# An antibody Fv against the helical surface of an ABM domain protein

The surface covered by this antibody was mostly helical, mixing aromatic and methionine side chains with charged and polar ones and ending at a short stretch of loop. It belonged to an ABM domain-containing protein from Alphaproteobacteria. All structures and binding effects described here were inferred by computation, and none was measured.

Target sequence: MATDDVEFVAILTLRYMEPHLMGLAHDWVEQNAPAEIPGATRMRSFHIAPDRGMSIIWFESQEALDAQLPMIKEFQNMLAEKFQGRAETQKGVTSPNLQFGD

Starting Fv: VH: EVQLVESGGGLVQPGGSLRLSCAASGFSVGFFDIHWVRQAPGKGLEWVASIIPFQGKIYYADSVKGRFTISADTSKNTAYLQMNSLRAEDTAVYYCARFIYSAGLPLGFAYWGQGTLVTVSS VL: DIQMTQSPSSLSASVGDRVTITCRASQSISSSLAWYQQKPGKAPKLLIYSASTLQSGVPSRFSGSRSGTDFTLTISSLQPEDFATYYCQQVYSYPLTFGQGTKVEIK

Co-folded model of the target and the binder:
């Protein structure tokens, strides 16, 4: 398995008490969050339920991910407090045998 | 658990300087506001200064503007109030405080430190 | 700047009495008003926010109401632990401002 195919991700979920709070929190993040996260290469965000969002942040290395994970957790906890949500932050690495496509 | 602990109070001569510290735990000063509120002996509460993260906004009461500077150090998770050109009317217990929120809006000061006494006397 | 005019400055009451404290804002602040209780030598404690919403852990004998720019804190049946000084505060705009305080004393 080539190391070029290994991806390192932070997986963020936030469940809100009511769906409209998700919209308010997303608007707040768009206006206030930092434009860049050191070592991050891509981010994609998803609405996985009316009251639940998920984001995946790709990092260039395990070291970059581990360096930023504490700040990401604190930021998520801040959102959960300000917008009445419950945050969960996880990290992941590519499964070597379970991938397809680019 | 959210906690705020003030330190740095003491006795100082008029025209002197002091720096107060507000050590925070249970949250990051990089993500939440910090406010200073003072209370002169036998008197009511007076808001002094606020530092608001993200927007970079800092506010001062007119009575302290130009003499006091609020700042925060995220690496130490501590806010500061630098007080210069102190006057007798600055004598007070100084509290640091933080808002609670709902739907992204500040609601009131639910978290307070124990206070630190500043006495300005000749 | 928004001034908060609080009254009365002090009152004496007996355990079991209904106590009413008022604040008037010098201009509209919507419902952006908080009430605090302070006992001697202690930091203030948040009782009510958004004019009428009780903070967690605050007894139901405390209530707040709004009529325009007039705000009221009511203690329906005064208890011994309620002897304290009470402050209102607007959190609508900077500078943040407090009322002058109301000292509630035992008769």
């Amino acid at each position: 398995m080539a190391t070029d195919d290994v991806e390192f991700v932070a997986i963020l979920t936030l469940r809100y008490m009511e769906p409209h709070l998700m919209g308010l929190a997303h608007d707040w993040v768009e206006q206030n969050a930092p434009a860049e996260i050191p070592g991050a290469t891509r981010m994609r965000s998803f609405h996985i339920a009316p009251d639940r969002g998920m984001s995946i942040i790709w990092f260039e290395s395990q070291e970059a991910l581990d360096a930023q994970l504490p700040m990401i957790k604190e930021f998520q906890n801040m959102l959960a407090e300000k917008f009445q949500g419950r945050a969960e932050t996880q990290k992941g690495v590519t499964s070597p045998n379970l991938q397809f496509g680019d | 658990e959210v906690q705020l602990v003030e330190s740095g109070g003491g006795l100082v001569q008029p025209g002197g300087s002091l720096r107060l510290s507000c050590a925070a735990s249970g949250f990051s000063v990089g993500f939440f506001d910090i406010h200073w509120v003072r209370q002169a002996p036998g008197k009511g509460l007076e808001w002094v200064a606020s530092i608001i993260p993200f927007q970079g906004k800092i506010y001062y009461a007119d009575s302290v503007k130009g003499r006091f500077t609020i700042s925060a150090d995220t690496s130490k998770n501590t806010a500061y109030l630098q007080m210069n050109s102190l006057r007798a009317e600055d004598t007070a217990v100084y509290y640091c405080a933080r808002f609670i929120y709902s739907a992204g809006l500040p609601l009131g000061f639910a978290y307070w430190g124990q206070g630190t006494l500043v006495t300005v006397s000749s | 700047d928004i001034q908060m005019t609080q009254s009365p400055s002090s009152l004496s009451a007996s355990v079991g009495d209904r106590v009413t404290i008022t604040c008037r804002a010098s201009q509209s602040i919507s419902s952006s008003l908080a009430w605090y209780q302070q006992k001697p030598g202690k930091a203030p404690k948040l009782l009510i926010y958004s004019a009428s919403t009780l903070q967690s852990g605050v007894p139901s004998r405390f209530s707040g109401s709004r009529s325009g720019t007039d705000f009221t804190l009511t203690i329906s049946s005064l208890q011994p632990e309620d002897f304290a000084t009470y402050y209102c505060q607007q959190v609508y705009s900077y500078p943040l401002t407090f009322g002058q305080g109301t000292k509630v004393e035992i008769k």

Residues are numbered sequentially along each chain, without an antibody numbering scheme. Antibody residues are labeled by chain, VH or VL, and all others belong to the target. Each round mutated the best design so far, called the reference, and was judged against it.

## CDR-H3 and target E81

Round 1 combined VH R98F+A103F+Y111H. VH R98 had formed a salt bridge with target E81, which VH Y111 only grazed, while the backbone of VH A103 hydrogen-bonded to target K82 and Q84. Predicted affinity fell sharply, and the variant could not be placed reliably on the target. Losing the charge pair was a plausible cause, though the mutations could not be separated.

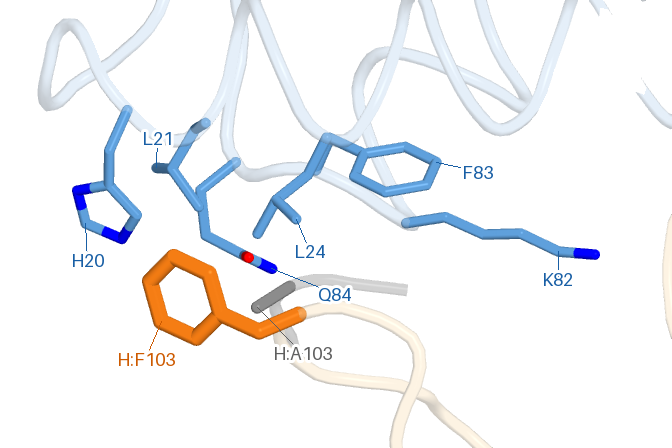
VH A103F overlaid on the reference pose near target K82, F83 and Q84, with the old side chain gray, the new one orange and target residues blue. Each close-up shows one of several predicted models, with close polar atoms joined by dashes; the text goes by what most predictions agree on, which may be fewer bonds.

Round 2 tested VH R98A alone, shortening the side chain that paired with target E81. This was computed to be strongly unfavorable, leaving no dependable model of the complex. Alanine has neither the reach nor the charge to engage a carboxylate, so the salt bridge probably anchored the interface, although the arginine may also have supported the loop's shape.

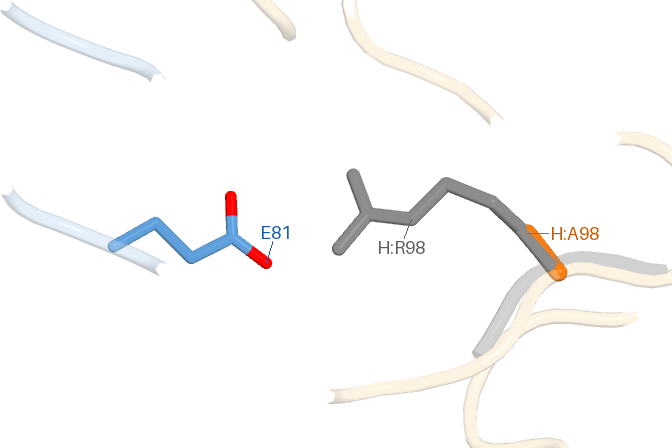
VH R98A overlaid on the reference pose beside target E81.

## The aromatic residues of CDR-H1 and CDR-H2

In round 3, the mutations were VH F31L+F32I+Y111A. VH F31 had rested against target M71, E74, F75 and M78, with a backbone hydrogen bond to K82. VH F32 lay against target M78, E81 and K82, and VH Y111 brushed E81. The predicted effect was strongly negative, and the binding mode became uncertain. Leucine and isoleucine remain hydrophobic, but may have been poor substitutes for flat rings spread across a helix.

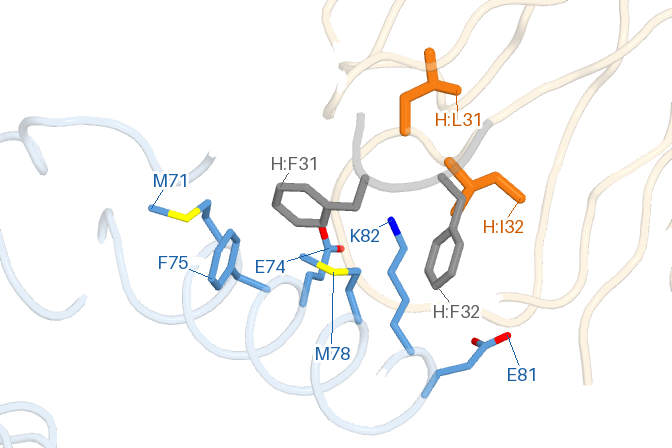
VH F31L+F32I overlaid on the reference pose along target F75, M78 and K82.

Round 4 introduced VH F31V+F54L+Y101W. Like VH F31, VH F54 had contacted target F75 and M78, and it also reached W28 and N32. VH Y101 lay along target K82 and hydrogen-bonded through its backbone to Q84. The set was expected to reduce affinity greatly, and no credible complex emerged. Shrinking both phenylalanines could have uncovered the hydrophobic patch, or the tryptophan could have crowded its neighbors.

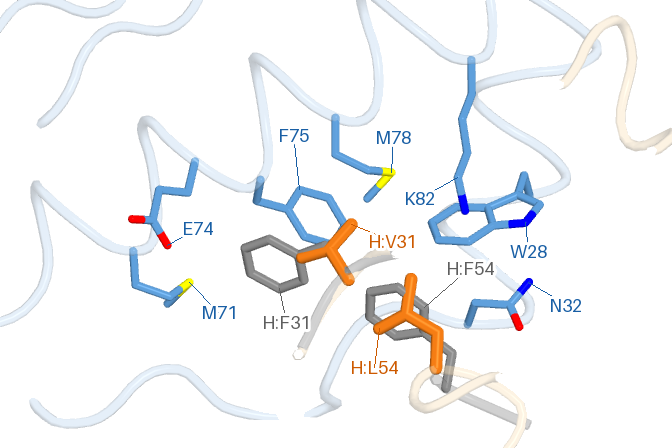
VH F31V+F54L overlaid on the reference pose near target W28, F75 and M78.

VH F32Y+F54I+S102T followed in round 5, altering both rings that flanked target M78 and the serine that hydrogen-bonded to target Q84. Predicted affinity dropped steeply, with no trustworthy pose to inspect. The added hydroxyl and the methyl on threonine were small changes, and losing the VH F54 ring was a larger one, but none could be singled out.

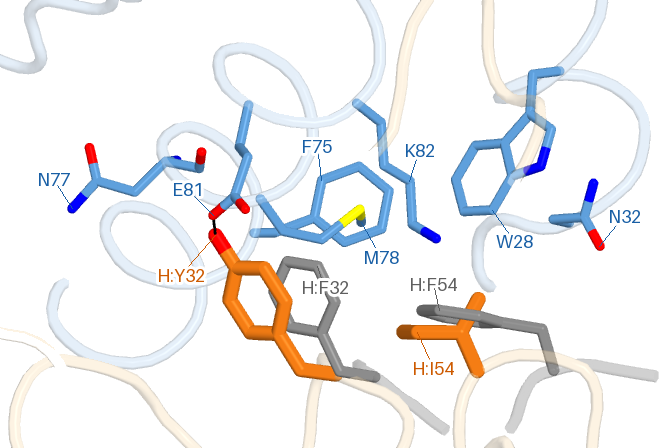
VH F54I and F32Y near target W28, F75, M78 and E81.

## Around the edges of the contact patch

Round 6 made the single mutation VH S102I, replacing the hydroxyl that bonded to target Q84. It was computed to be unfavorable. Isoleucine leaned against Q84 without the hydrogen bond. Elsewhere, VH S28 gained contact with target E74, and VH F54 picked up target A33 and P34 while losing M78. These distant changes suggested that the branched side chain had shifted the Fv, and the new contacts apparently did not repay those lost.

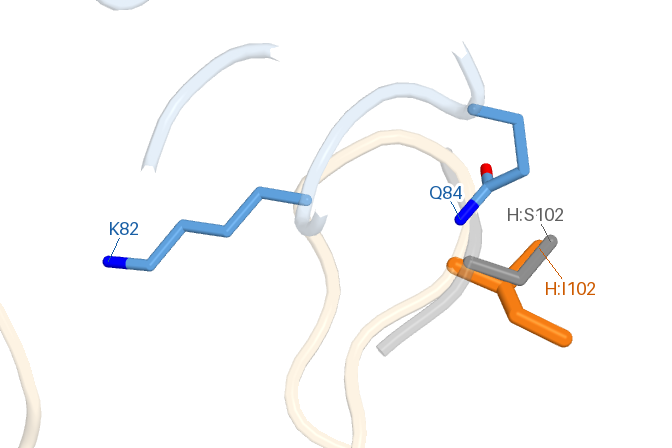
VH S102I beside target K82 and Q84.

Round 7 brought together VH Q55K+S102L+L105K. VH Q55 had hydrogen-bonded to target N32 and VH S102 to Q84, whereas VH L105 had no persistent partner. Predicted affinity rose, and this variant became the reference. VH K55 only skimmed target Q31 and N32, VH L102 rested against Q84, and VH K105 made no lasting contact. Neither original hydrogen bond was therefore indispensable in this combination. Leucine branches farther from the backbone than isoleucine and may have fitted more easily, but the gain belonged to the whole set.

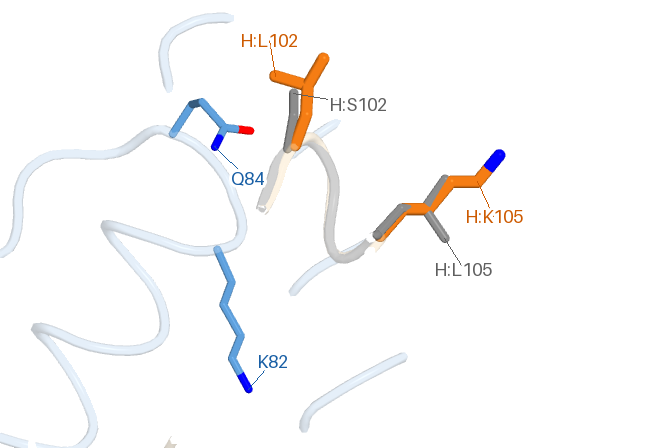
VH S102L and L105K, with target K82 and Q84.

In round 8, the new reference received VH R98F+Y101M+G104Y. These positions had supplied the salt bridge to target E81, the ring alongside K82 and a main-chain hydrogen bond with K82, respectively. The predicted effect was severely negative, and the Fv had no well-defined position. Losing the arginine could have sufficed, as in round 2, and a tyrosine may also have been too bulky where glycine approached the target backbone.

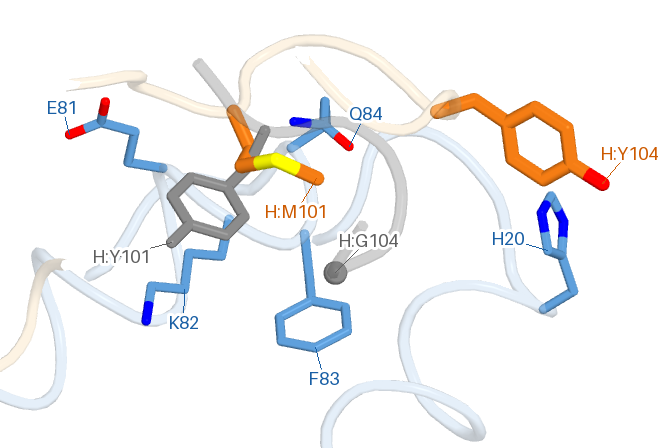
VH Y101M+G104Y overlaid on the reference pose near target K82, F83 and Q84.

Round 9 tried VH G30R at a CDR-H1 position with no regular target contact. The mutation was expected to enhance affinity and was carried forward into the reference. The arginine lay against target M71 and formed a salt bridge with E74, while VH S28 gained both contact and a hydrogen bond with E74. Arginine probably suited this spot because its aliphatic stem could cover methionine while its charged tip met glutamate.

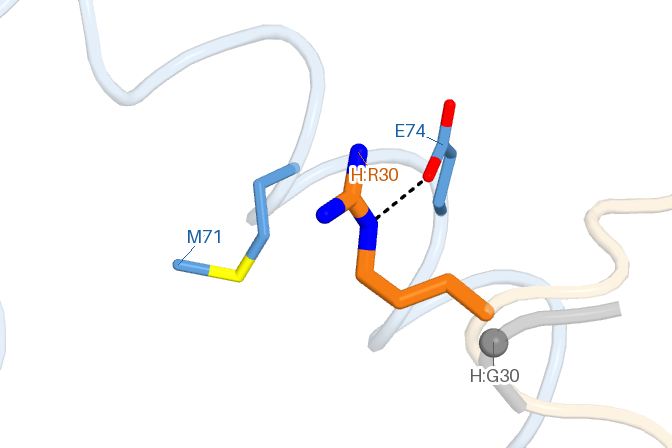
VH G30R beside target M71 and E74.

Round 10 examined VH K55A, trimming the lysine that lightly touched target Q31 and N32. Predicted affinity fell. Alanine had no consistent target contact, and the neighboring VH F54 lost its contact with target M78, as it had in round 6. A long side chain at VH position 55 may thus have helped seat the adjacent ring, despite contributing little direct contact.

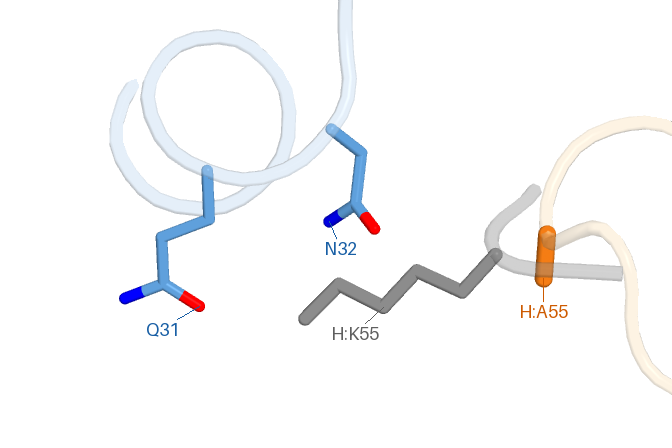
VH K55A near target Q31 and N32.

## The helix from target M71 to K82

Round 11 comprised VH F31R+Y101F+G104R. VH F31 had covered the helix around target F75, VH Y101 had flanked K82, and all three residues had made backbone hydrogen bonds to K82 or Q84. The combination was computed to be highly unfavorable and could not be positioned with confidence. It plausibly put one charge on a hydrophobic patch and another near the like-charged target K82. The effect of removing the tyrosine hydroxyl remained unknown.

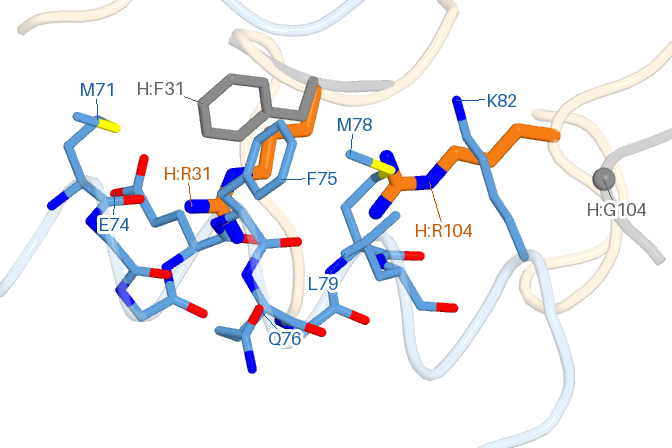
VH F31R+G104R overlaid on the reference pose along target M71, F75, M78 and K82.

For round 12, the mutations were VH F32M+Y101D+A103P. The two rings had lain against target K82, and the alanine had hydrogen-bonded to its backbone. A large loss of affinity was predicted, with the arrangement of the complex unresolved. Proline lacks an amide hydrogen and restricts the main chain, so it may have disrupted backbone pairing, compounding the removal of both rings.

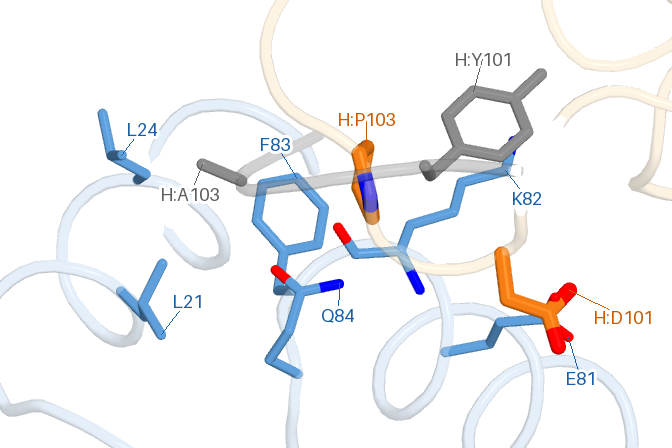
VH A103P+Y101D overlaid on the reference pose near target E81, K82 and Q84.

Round 13 applied VH F31D+F32L+G104P to the phenylalanines over target M78 and the glycine bonded to the K82 backbone. Here the predicted effect was strongly negative, and no convincing pose was found. Aspartate would have faced nonpolar residues and the like-charged target E74, while proline might have distorted CDR-H3. Either was a reasonable but unproven explanation.

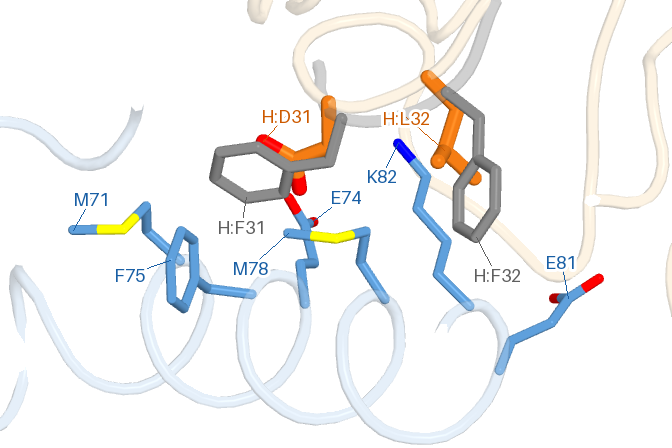
VH F31D+F32L overlaid on the reference pose near target E74, F75, M78 and K82.

Round 14 joined VH F32I+Y101M+L102K, replacing the rings beside target K82 and the leucine against Q84. The set was expected to reduce affinity substantially, and its modeled placement was unreliable. As in round 12, the nonpolar stem of target K82 would have lost both aromatic neighbors. Any separate cost of the new lysine could not be judged.

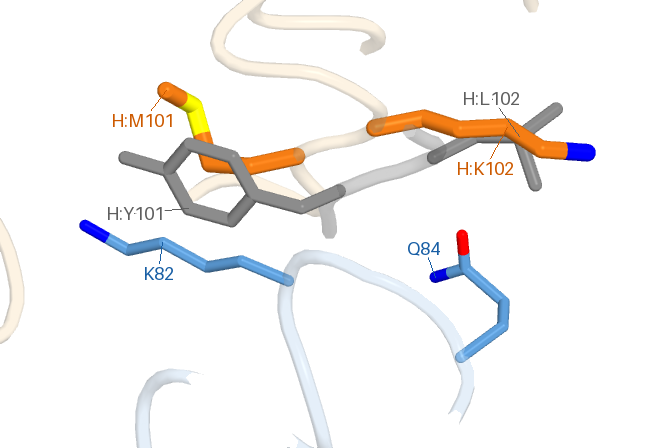
VH Y101M+L102K overlaid on the reference pose beside target K82 and Q84.

## Along CDR-H3 and its neighbors

Round 15 placed a small polar residue at the salt bridge to target E81 through VH R98S. Predicted affinity fell heavily, leaving the binding geometry in doubt. Serine can donate a hydrogen bond, but like alanine it is short and neutral, which reinforced the inference that this position needed reach and positive charge.

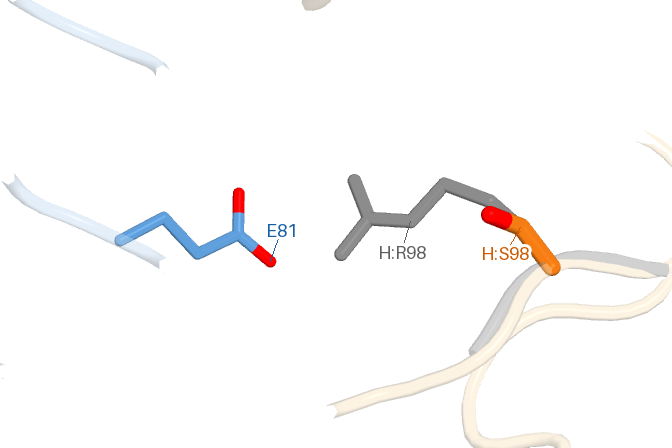
VH R98S overlaid on the reference pose beside target E81.

In round 16, VH Y101I alone replaced the tyrosine that lay along target K82 and backbone-bonded to Q84. It was computed to be strongly unfavorable. Isoleucine retained both interactions, so the contacts did not explain the loss. Tyrosine's particular shape may have fitted the lysine better or stabilized the loop.

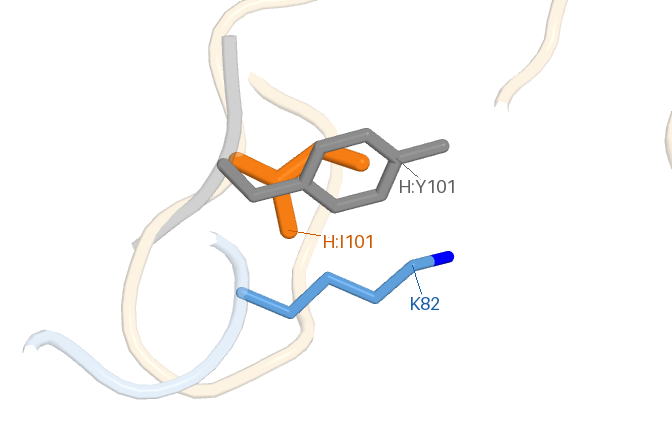
VH Y101I beside target K82.

Round 17 made VH L107T at a position with no sustained target contact. The predicted effect was essentially neutral, and the reference was kept. Threonine likewise stayed clear of the target, which probably explained the tolerance.

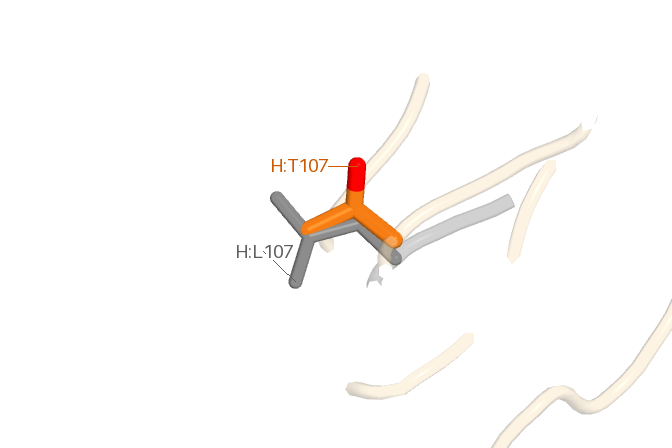
VH L107T, with no target residue near enough to be drawn.

Round 18 combined VH F31I+R98Y+Y111N, changing the ring over target F75, the salt bridge to E81 and the tyrosine that grazed E81. Predicted affinity declined sharply, and the model offered no secure pose. Loss of the arginine could again have been enough, obscuring the effects of the other mutations.

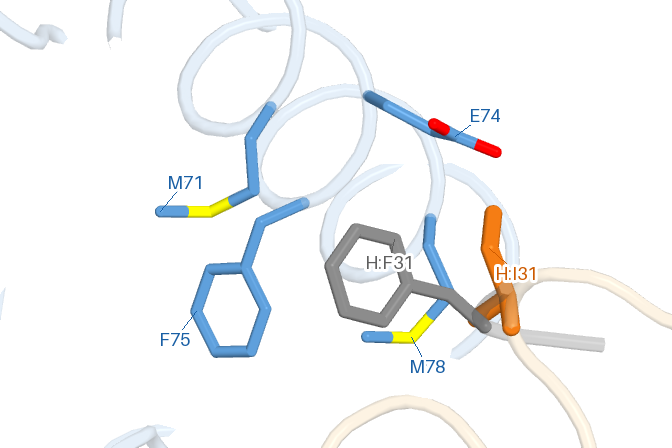
VH F31I near target M71, E74, F75 and M78.

## The resulting interface

The best design was the reference from round 9, carrying VH G30R+Q55K+S102L+L105K. Its predicted affinity was far above that of the starting Fv, and its interface was modeled with moderate confidence. VH supplied the persistent contacts, with none attributed to VL.

Final Fv: VH: EVQLVESGGGLVQPGGSLRLSCAASGFSVRFFDIHWVRQAPGKGLEWVASIIPFKGKIYYADSVKGRFTISADTSKNTAYLQMNSLRAEDTAVYYCARFIYLAGKPLGFAYWGQGTLVTVSS VL: DIQMTQSPSSLSASVGDRVTITCRASQSISSSLAWYQQKPGKAPKLLIYSASTLQSGVPSRFSGSRSGTDFTLTISSLQPEDFATYYCQQVYSYPLTFGQGTKVEIK

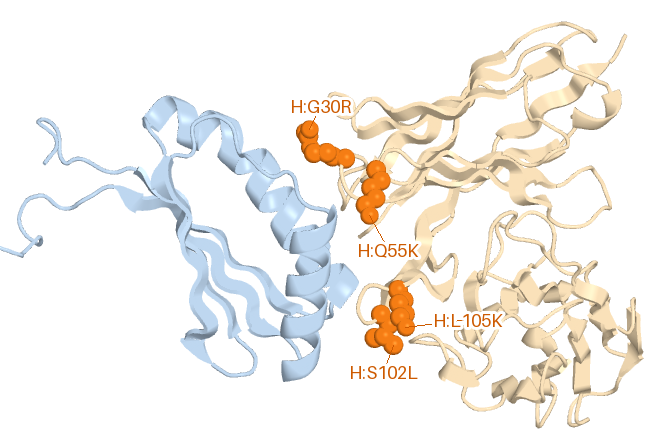
The whole final complex, with the target pale blue, the Fv pale orange and side chains that differ from the start shown as orange spheres.

## What this surface wants from a binder

The predictions favored long, positively charged side chains opposite the target's glutamates: VH R98 at E81, and VH R30 at E74, where it also covered M71. They favored tyrosine at VH position 101, alongside target K82. Single mutations supported each of these choices.

They also favored keeping VH F31, F32 and F54 over the patch around target F75 and M78, and the small VH A103 and G104 for backbone pairing with K82, although these were changed only in combinations. At the rim, lysine was preferred to alanine at VH position 55. Leucine at VH position 102 belonged to a favorable set, whereas isoleucine in place of serine was unfavorable.

By these predictions, a designer should avoid neutralizing VH R98 or trading the interface rings for aliphatic or charged residues, and should be wary of bulk or proline where CDR-H3 meets the target backbone. The clearest computed gain from one mutation came from reaching an unpaired charge at the edge while leaving the center intact.